# An antibody Fv against a bacterial pyridoxamine 5'-phosphate oxidase N-terminal domain-containing protein

One arginine, set in a strand of the target, meets a glutamate from the antibody's heavy chain and two aromatic rings from its light chain. The target is a bacterial pyridoxamine 5'-phosphate oxidase N-terminal domain-containing protein, and the binder is an antibody Fv.

Target sequence: MRLKKPLERLFERERVCRVATAGLRGMPHLVPVCQVVAEGKIYFASGNDGRKALNLAANPRIAVTIDLYSDDWTHVKGVMVQGRARLHASGPRFRKIRALLYRKYPQYPREAALDESDSVVVEVTPTRVFTWGLGEPP

Starting design: VH: EVQLQQSGAELVKPGASVKISCKASGYTFTKYLMNWVKQSRGKSLEWIGYILVALGVTNYNQRFKGKATLTVDKSSSTAYIQLNSLTSEDSAVYYCARNLELTPSPLDYWGQGTSVTVSS VL: DIVMTQTTSSLSASLGDRVTISCRASQDLFGFLNWYQQKPDGTVKLLLYYASELQSGVPSRFSGSGSGTDYSLTISNLEPEDIATYYCQQSFDITPTFGGGTKLEIK

Co-folded model of the target and the binder:
């Protein structure tokens, strides 16, 4: 499944989303990531020995959320995407997404350069999408 | 070039155990999962499980829990499957196979297979 | 477990023919469907992955298509080395499963 255009724009505009992963034993790990969107899929980078990468190496199920909080609670908004992950350690997809991340976050090449020796690109294929407060279907 | 070289054919008696090796070369052994697949004569392929080589973490098909034990020796880049309490239903060809990606994924390189025959 | 069905267990075709092998899943795979070739000597190779991606070194006469629960492998211009059994396999679930195989014979 591919994200619809309004949701692609939301994930591209927002600076951070939160990703939930779990290994085979099921303990959740939930952390913020810097994301980009391409071809209706969500991408982010991870250290190849980080908890989320280790979790996904054993269990490729993932959930991703963005919330748009408002003190007027009739205007709270958000999205939760459930998906299936792939890990790219090298090759054209790794390089393409690295370029997109570097364009969105100029901090990456200076402060946390993504290298095939220590990094992976996570590709999230959406399987279910839930929204609240957005007014558009997923 | 990626190669997976398996140990030779085994003829064993019921109730015994067997341990099959799979020597990996041509890639960084610890970056990938190693899978094992069973094929009984005239039947389809059946996934047994994998081992995440870096951590020794295993995931088994429920049908093979208690039957198969997956291990690795990182220093020799070798994966192993041990099959216990063998019966005639365990007679099959056993393959090791590497994941294409660092997640459960397509199996891009396969060993040549190891025939196990459990005689009565 | 996700059940993979290849209703055609064997096919016979002539050199140069176009052959299509079908595979059906018991649930949506979201494109996480792969194809393997097993030669008569037992050698297994990955042909196509994620429905339509061609593995390195595989001739372009092999192609894949499909989505959801229905997938197919097409071999155009059948050659003698294509004598093999072809298996589909889902890699969507944490427990991957294979179809029953389709044996291809050349007349």
């Amino acid at each position: 499944m591919r994200l619809k255009k309004p949701l692609e724009r939301l994930f591209e505009r927002e600076r951070v989303c939160r990703v939930a992963t779990a290994g085979l034993r099921g303990m959740p790990h939930l952390v913020p990531v810097c994301q980009v969107v391409a071809e209706g899929k969500i991408y982010f980078a991870s250290g190849n020995d980080g908890r989320k990468a280790l979790n996904l190496a054993a269990n490729p199920r993932i959930a991703v959320t963005i919330d748009l909080y408002s003190d007027d609670w009739t205007h709270v908004k958000g999205v939760m995407v459930q998906g299936r992950a792939r890990l790219h350690a090298s090759g054209p997809r790794f390089r393409k997404i690295r370029a997109l991340l570097y364009r969105k976050y100029p901090q990456y090449p200076r402060e946390a350069a993504l290298d095939e020796s220590d990094s992976v690109v996570v590709e999230v294929t959406p399987t279910r999408v839930f929204t609240w407060g957005l007014g558009e279907p997923p | 070039e990626v190669q997976l070289q398996q140990s030779g054919a085994e003829l064993v008696k019921p109730g015994a155990s067997v341990k099959i090796s799979c020597k990996a070369s041509g890639y960084t052994f610890t970056k990938y999962l190693m899978n094992w697949v069973k094929q009984s004569r005239g039947k389809s392929l059946e996934w047994i499980g994998y081992i995440l080589v870096a951590l020794g973490v295993t995931n088994y098909n429920q049908r093979f829990k208690g039957k198969a034990t997956l291990t690795v020796d990182k220093s020799s880049s070798t994966a192993y499957i041990q099959l216990n309490s063998l019966t005639s239903e365990d007679s099959a060809v056993y393959y090791c196979a590497r994941n294409l990606e660092l997640t459960p994924s397509p199996l891009d390189y396969w060993g040549q297979g190891t025939s196990v025959t459990v005689s009565s | 477990d996700i059940v993979m069905t290849q209703t055609t267990s064997s096919l016979s075709a002539s050199l140069g023919d176009r052959v299509t092998i079908s595979c059906r899943a018991s649930q949506d795979l979201f494109g996480f469907l792969n194809w393997y070739q097993q030669k008569p000597d037992g050698t297994v190779k990955l042909l196509l992955y994620y429905a339509s991606e061609l593995q390195s070194g595989v001739p372009s006469r092999f192609s894949g298509s499909g989505s959801g629960t229905d997938y197919s492998l097409t071999i155009s211009n059948l050659e003698p080395e294509d004598i093999a059994t072809y298996y589909c396999q889902q890699s969507f679930d944490i427990t991957p499963t294979f179809g029953g195989g389709t044996k291809l014979e050349i007349k």

All structures here are modeled, so read every effect on binding as a prediction, not a measurement. Numbering runs sequentially along each chain. Binder residues are labelled heavy or light, and unlabelled residues are the target's.

That arginine is Arg86, and its partners are heavy Glu101, light Phe32 and light Tyr50. Nearby, Arg84 hydrogen-bonds to the backbones of heavy Pro104, light Ser91 and light Phe92. CDR-H2 rests against a helix bearing Ala57 and Ala58. Each variant is built on the incumbent, the best design so far, and compared with it.

## CDR-H3 and its neighbors

Q: After heavy Y50L + heavy L55M + heavy P104D + light F30S, does the binder hold the target more or less avidly?

A: Far less avidly, the prediction says, and the start remains the incumbent. No reliable complex emerges, so we can reason only from the old contacts. Leucine cannot make heavy Tyr50's hydrogen bond to the Ala58 backbone. Aspartate puts charge where heavy Pro104 lies against Ala58 and Pro60, and serine removes the ring touching Met1 and Thr127. Any of these could matter.

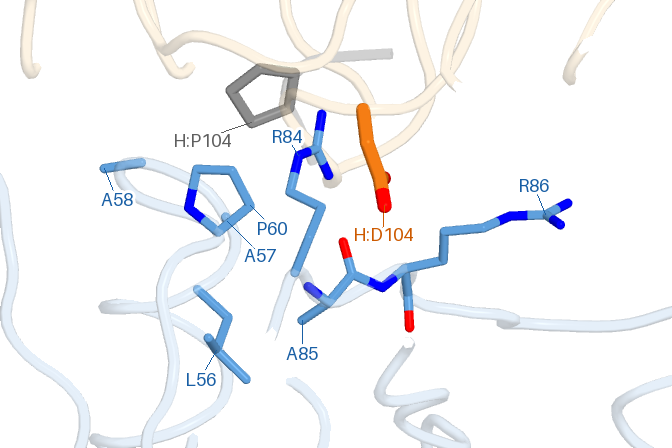
Heavy P104D, laid onto the earlier pose near Ala58, Pro60 and Arg84, with the old side chain gray, the new one orange and target residues blue. The close-ups each come from a single predicted structure, whose polar contacts are dashed; a bond that most other predictions lack is treated as absent in the text.

Q: What is your verdict on heavy L55F + heavy T103V + light S91R: a help, a hindrance, or neither?

A: A large predicted hindrance, so we keep the start. The model cannot place this variant with confidence. Light Ser91 bonds to Arg84 through its backbone, and an arginine there may crowd and repel that partner. Yet heavy Thr103, beside Leu87, also loses its hydroxyl, so the blame stays shared.

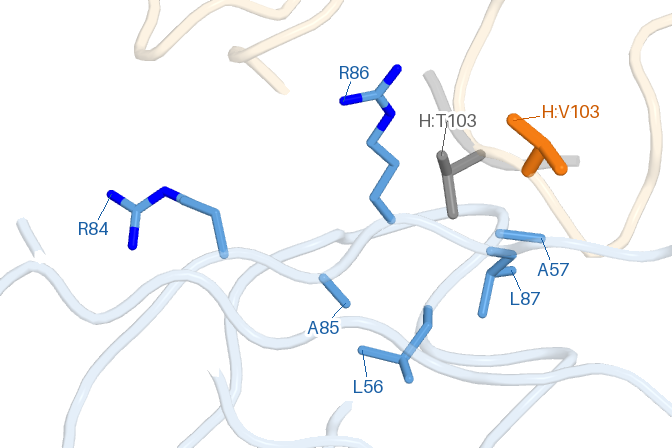
Heavy T103V, with Ala57, Arg86 and Leu87.

Q: What binding outcome should we expect from heavy E101D + light F30S + light Y50E?

A: Likely much impaired relative to the incumbent, which stays. Two partners of Arg86 change together: the salt-bridging acid shortens, and the ring of light Tyr50 disappears. The ring beside Thr127 goes too. No trustworthy arrangement results, which suggests that extra negative charge cannot simply stand in for aromatic packing.

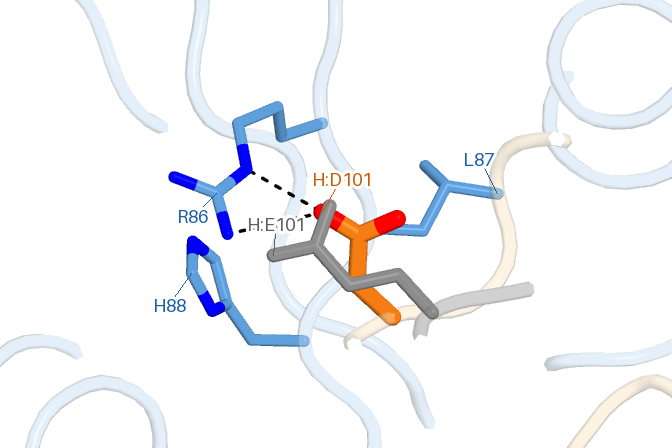
Heavy E101D, with Arg86, Leu87 and His88.

Q: Does heavy V53P + heavy L55D + heavy E101D make binding more or less avid?

A: Apparently neither; predicted binding looks about the same, and the variant is not adopted. Heavy Asp101 keeps the salt bridge to Arg86, though it loses the glutamate's packing, and heavy Thr103 now touches that arginine. Heavy 53 has no steady contact either way, while heavy 55 gives up only a faint touch on Leu54. The shorter acid alone therefore seems unlikely to explain the previous result.

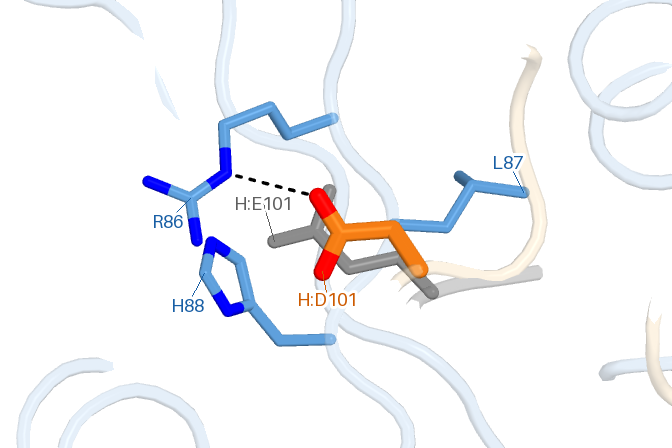
Heavy E101D in this variant, again with Arg86, Leu87 and His88.

Q: Would you call heavy T103S + light F30H a help, a hindrance, or neither?

A: A predicted help, and this becomes the incumbent. Heavy Ser103 keeps the contact with Leu87 and adds Ala57, perhaps because a smaller side chain settles better between strand and helix. Light His30 still lies against Thr127, and its polar ring replaces packing on Met1 with a hydrogen bond to that residue's backbone. Light Ile94 gains contact with Arg61, while heavy Leu102 loses Leu87. Neither substitution can claim the gain alone.

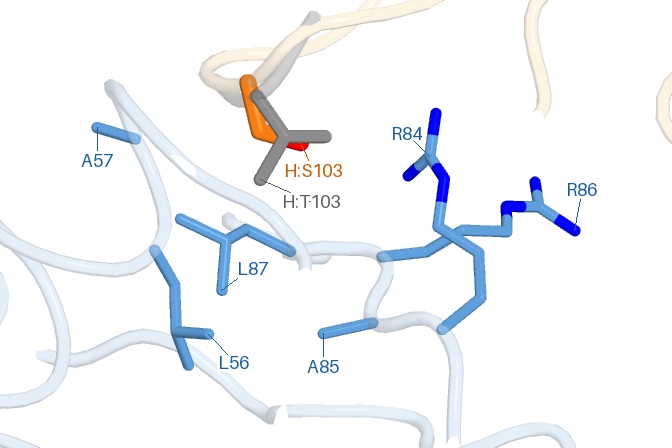
Heavy T103S, with Ala57, Arg86 and Leu87.

## CDR-H2 and the edges of the site

Q: How is heavy L55E + heavy L100V expected to compare with the incumbent?

A: Likely impaired, and we set it aside. Heavy 55 trades packing on Leu54 for a salt bridge with Arg51, while heavy 100 has no steady contact before or after. Heavy Tyr50 gains packing on Ala58, but heavy Glu101 loses its bridge to Arg86, and heavy Leu52 and heavy Ser103 both leave Ala57. The new ion pair seems not to cover those losses, whichever substitution causes them.

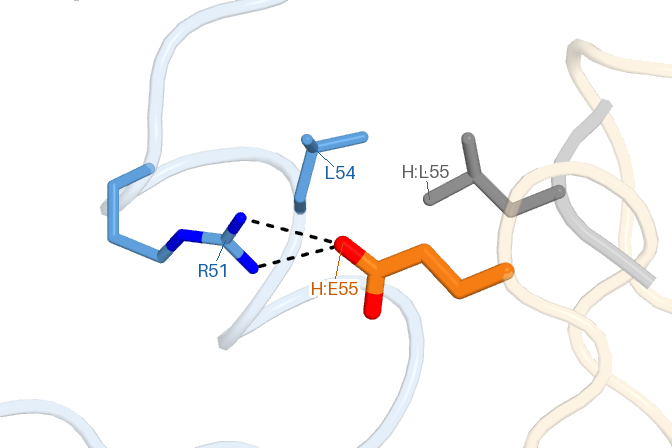
Heavy L55E, with Arg51 and Leu54.

Q: With heavy L33H + heavy L52K + heavy E101D + light F92K, is the target bound more or less avidly?

A: Far less avidly, it seems from the model, which finds no convincing fit. The incumbent stands. One lysine replaces the leucine against Ala57, and another replaces the ring against Arg84 and Thr127. Positive charge plausibly suits neither a nonpolar patch nor an arginine's flank. Heavy Leu33 only grazes Ala57, and heavy Asp101 has been tolerated before.

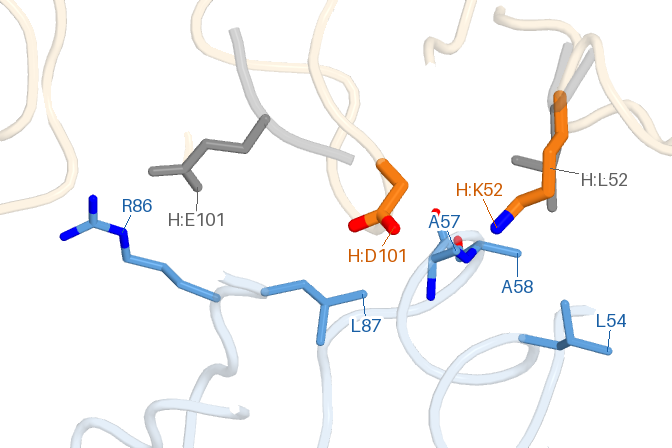
Heavy L52K + heavy E101D, laid onto the earlier pose near Ala57, Ala58 and Arg86.

Q: And your verdict on heavy Y32R + heavy G56D + light S52D?

A: A help, by prediction, and all three substitutions carry forward. None of these positions touches the target steadily, before or after. Elsewhere, heavy Leu102 regains Leu87 and light Ile94 loses its packing on Arg61. The contacts do not explain the gain, though loop shape or overall charge might contribute.

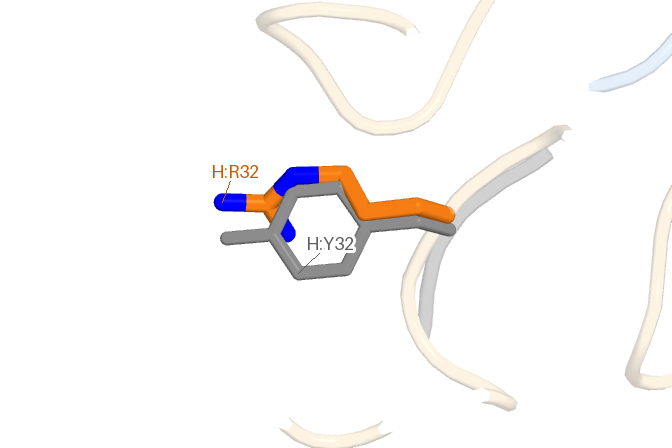
Heavy Y32R, with no target residue close enough to be drawn.

Q: What is the expected outcome of heavy L52Y + heavy L55W + heavy S103A + light S91D?

A: Likely much impaired, so the incumbent holds. Large rings replace the leucines on Ala57 and Leu54, heavy 103 loses its hydroxyl, and a charge arrives at light 91, whose backbone holds Arg84. With the docking uncertain, we cannot tell crowding at the helix from disruption beside the strand.

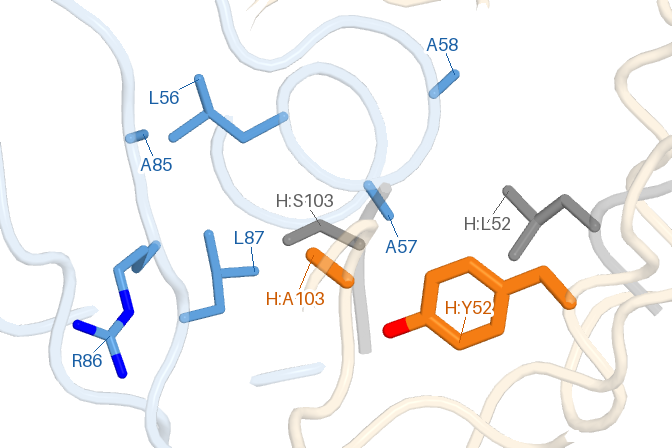
Heavy S103A + heavy L52Y, with Ala57, Ala58 and Leu87.

## Where the heavy and light loops meet

Q: After heavy Y50F + light Y50N + light I94R, should binding be more or less avid?

A: Far less avid in the model, and nothing carries forward. No dependable binding geometry appears. Phenylalanine lacks the hydroxyl that bonds to the Ala58 backbone, and asparagine lacks the ring that covers Arg86. Light Ile94 only brushes Leu24, Ala58, Asn59 and Arg61, but an arginine there could repel Arg61.

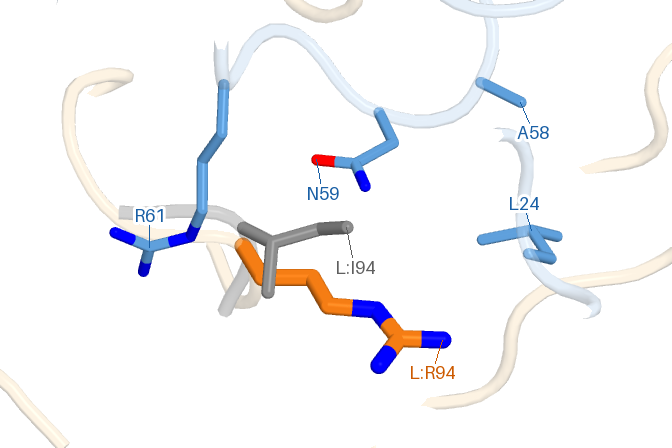
Light I94R, with Leu24, Ala58, Asn59 and Arg61.

Q: Is heavy L102G + heavy S103T + light H30F + light L33V a help, a hindrance, or neither?

A: A severe predicted hindrance, with no credible complex, and the incumbent stays. Two substitutions restore starting residues, undoing an earlier gain, although the start does dock with them. That points tentatively to the other two. Glycine removes heavy Leu102's packing on Leu87 and Ala89 and may loosen the loop. Light Leu33 has no steady target contact but could support its own loop.

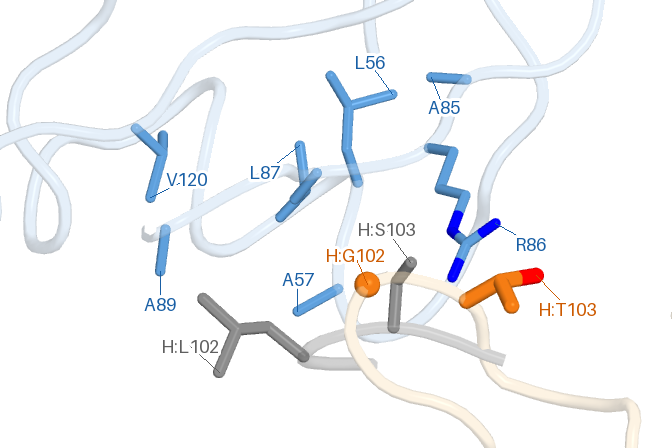
Heavy L102G + heavy S103T, with Ala57, Leu87 and Ala89.

Q: Where should heavy L55V + heavy S103V + light F32Y + light F92H fall relative to the incumbent?

A: Likely far below it in binding, so we discard the variant. Its placement is unresolved. Both light-chain phenylalanines flanking Arg84 become more polar, and valines replace the residues touching Leu54 and the Ala57–Leu87 pair. Both variants with heavy Val103 have fared badly, but each carries other changes.

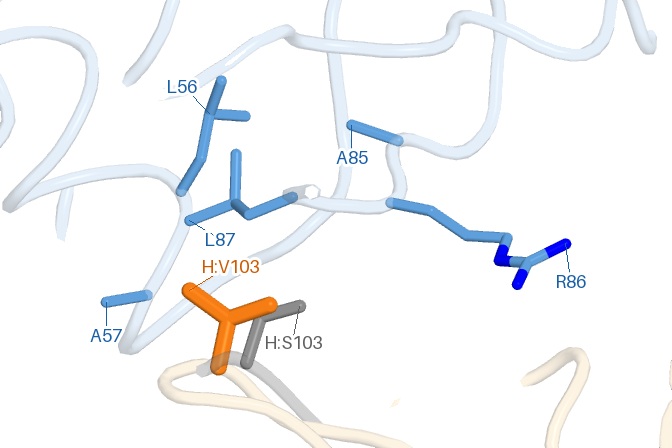
Heavy S103V, laid onto the earlier pose near Ala57, Arg86 and Leu87.

Q: Does heavy L52F + heavy L55E + heavy P106G + light S91T leave the binder more or less avid?

A: More avid, the model indicates, and this is the new incumbent. The broad ring of heavy Phe52 spans Leu54, Ala57 and Ala58, where leucine reaches only Ala57. Heavy Glu55 bridges to Arg51, keeps the packing on Leu54 and bonds through its backbone to Arg25. Light Thr91 preserves the backbone bond to Arg84, and heavy 106 still has no steady contact.

Beyond these positions, heavy Val57 gains Leu24 and Arg25, light Tyr50 bonds to Lys41, and heavy Leu102 loses Ala89. Heavy L55E also appeared in a weaker variant, so its value probably depends on its company. Here the Arg51 bridge comes without sacrificing Ala57 or Arg86.

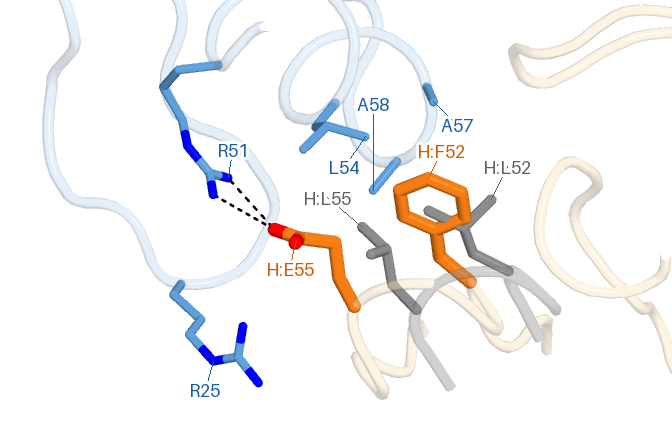
Heavy L52F + heavy L55E, with Arg25, Arg51, Leu54, Ala57 and Ala58.

## Around Arg84 and Arg86

Q: How would you judge heavy K31N + heavy E101V + light T91N: help, hindrance, or neither?

A: A major hindrance in the prediction, leaving the incumbent in place. The model settles on no clear complex. Unlike aspartate, valine at heavy 101 cannot form a salt bridge with Arg86, making it a natural suspect. Light Asn91 might also disturb the backbone bond to Arg84, whereas heavy Lys31 scarcely reaches Asn48.

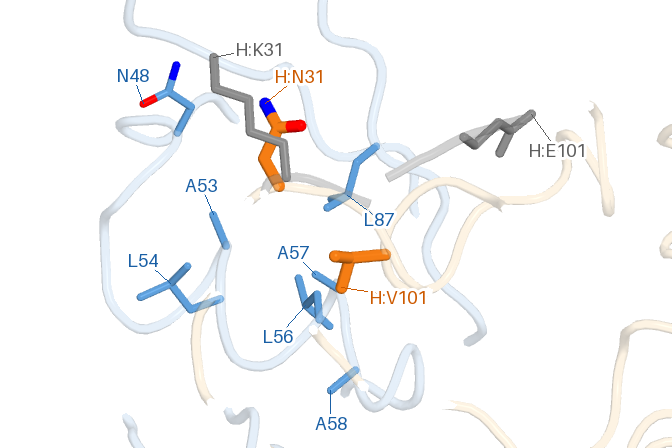
Heavy E101V + heavy K31N, laid onto the earlier pose near Asn48, Ala57 and Leu87.

Q: What should we expect of heavy L102Y + heavy P104R + light F32E + light Y50P?

A: Binding is likely much impaired, and the incumbent is retained. Both rings against Arg86 vanish, along with the hydrogen bond to Lys41. Arginine replaces the compact proline beside Pro60 and Arg84, and a larger side chain faces Leu87. No reliable structure is available to separate these effects.

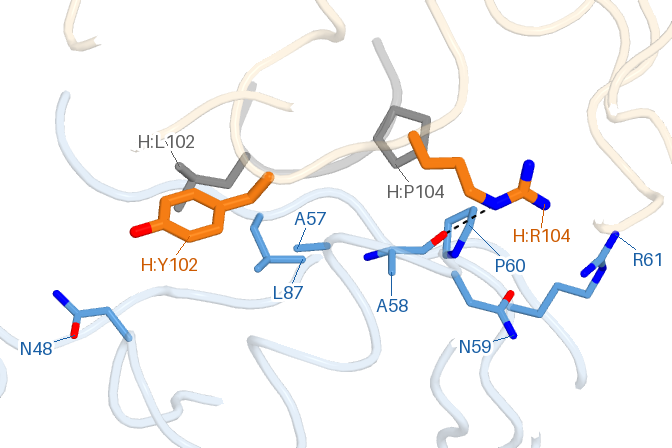
Heavy P104R + heavy L102Y, with Ala58, Pro60, Arg61 and Leu87.

## What the target wants

The best design overall combines heavy Y32R + L52F + L55E + G56D + T103S + P106G with light F30H + S52D + S91T. It is predicted to bind far better than the start, with a confidently modeled interface.

Final design: VH: EVQLQQSGAELVKPGASVKISCKASGYTFTKRLMNWVKQSRGKSLEWIGYIFVAEDVTNYNQRFKGKATLTVDKSSSTAYIQLNSLTSEDSAVYYCARNLELSPSGLDYWGQGTSVTVSS VL: DIVMTQTTSSLSASLGDRVTISCRASQDLHGFLNWYQQKPDGTVKLLLYYADELQSGVPSRFSGSGSGTDYSLTISNLEPEDIATYYCQQTFDITPTFGGGTKLEIK

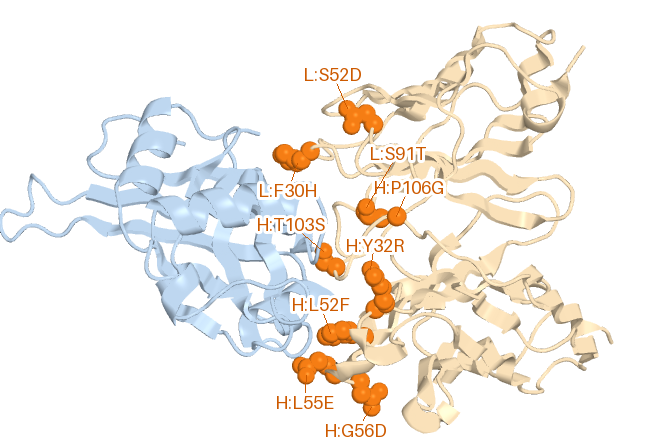
The whole final complex, with the target pale blue, the binder pale orange and side chains that differ from the start as orange spheres.

The predictions favor surrounding Arg86 with both acids and rings. In the final model, heavy Glu101 and light Glu53 supply salt bridges, while light Phe32 and light Tyr50 supply packing. Aspartate also appears workable at heavy 101. Arg84 wants backbone partners at heavy 104, light 91 and light 92, served by proline, a small serine or threonine, and phenylalanine.

Along the helix, the predictions favor tyrosine at heavy 50 for the Ala58 backbone and phenylalanine at heavy 52 for the nonpolar surface. Glutamate at heavy 55 suits Arg51, provided the central contacts survive. Heavy Leu102 and a small heavy Ser103 cover Leu87, heavy Val57 covers Leu24 and Arg25, and light His30 rests on Thr127, without its earlier bond to Met1.

They disfavor new positive charge near the target's arginines, stripping away the aromatic rings, removing the acid at heavy 101, and gaining an edge contact at the center's expense. Because every variant changes several residues, these preferences are inferences from combinations.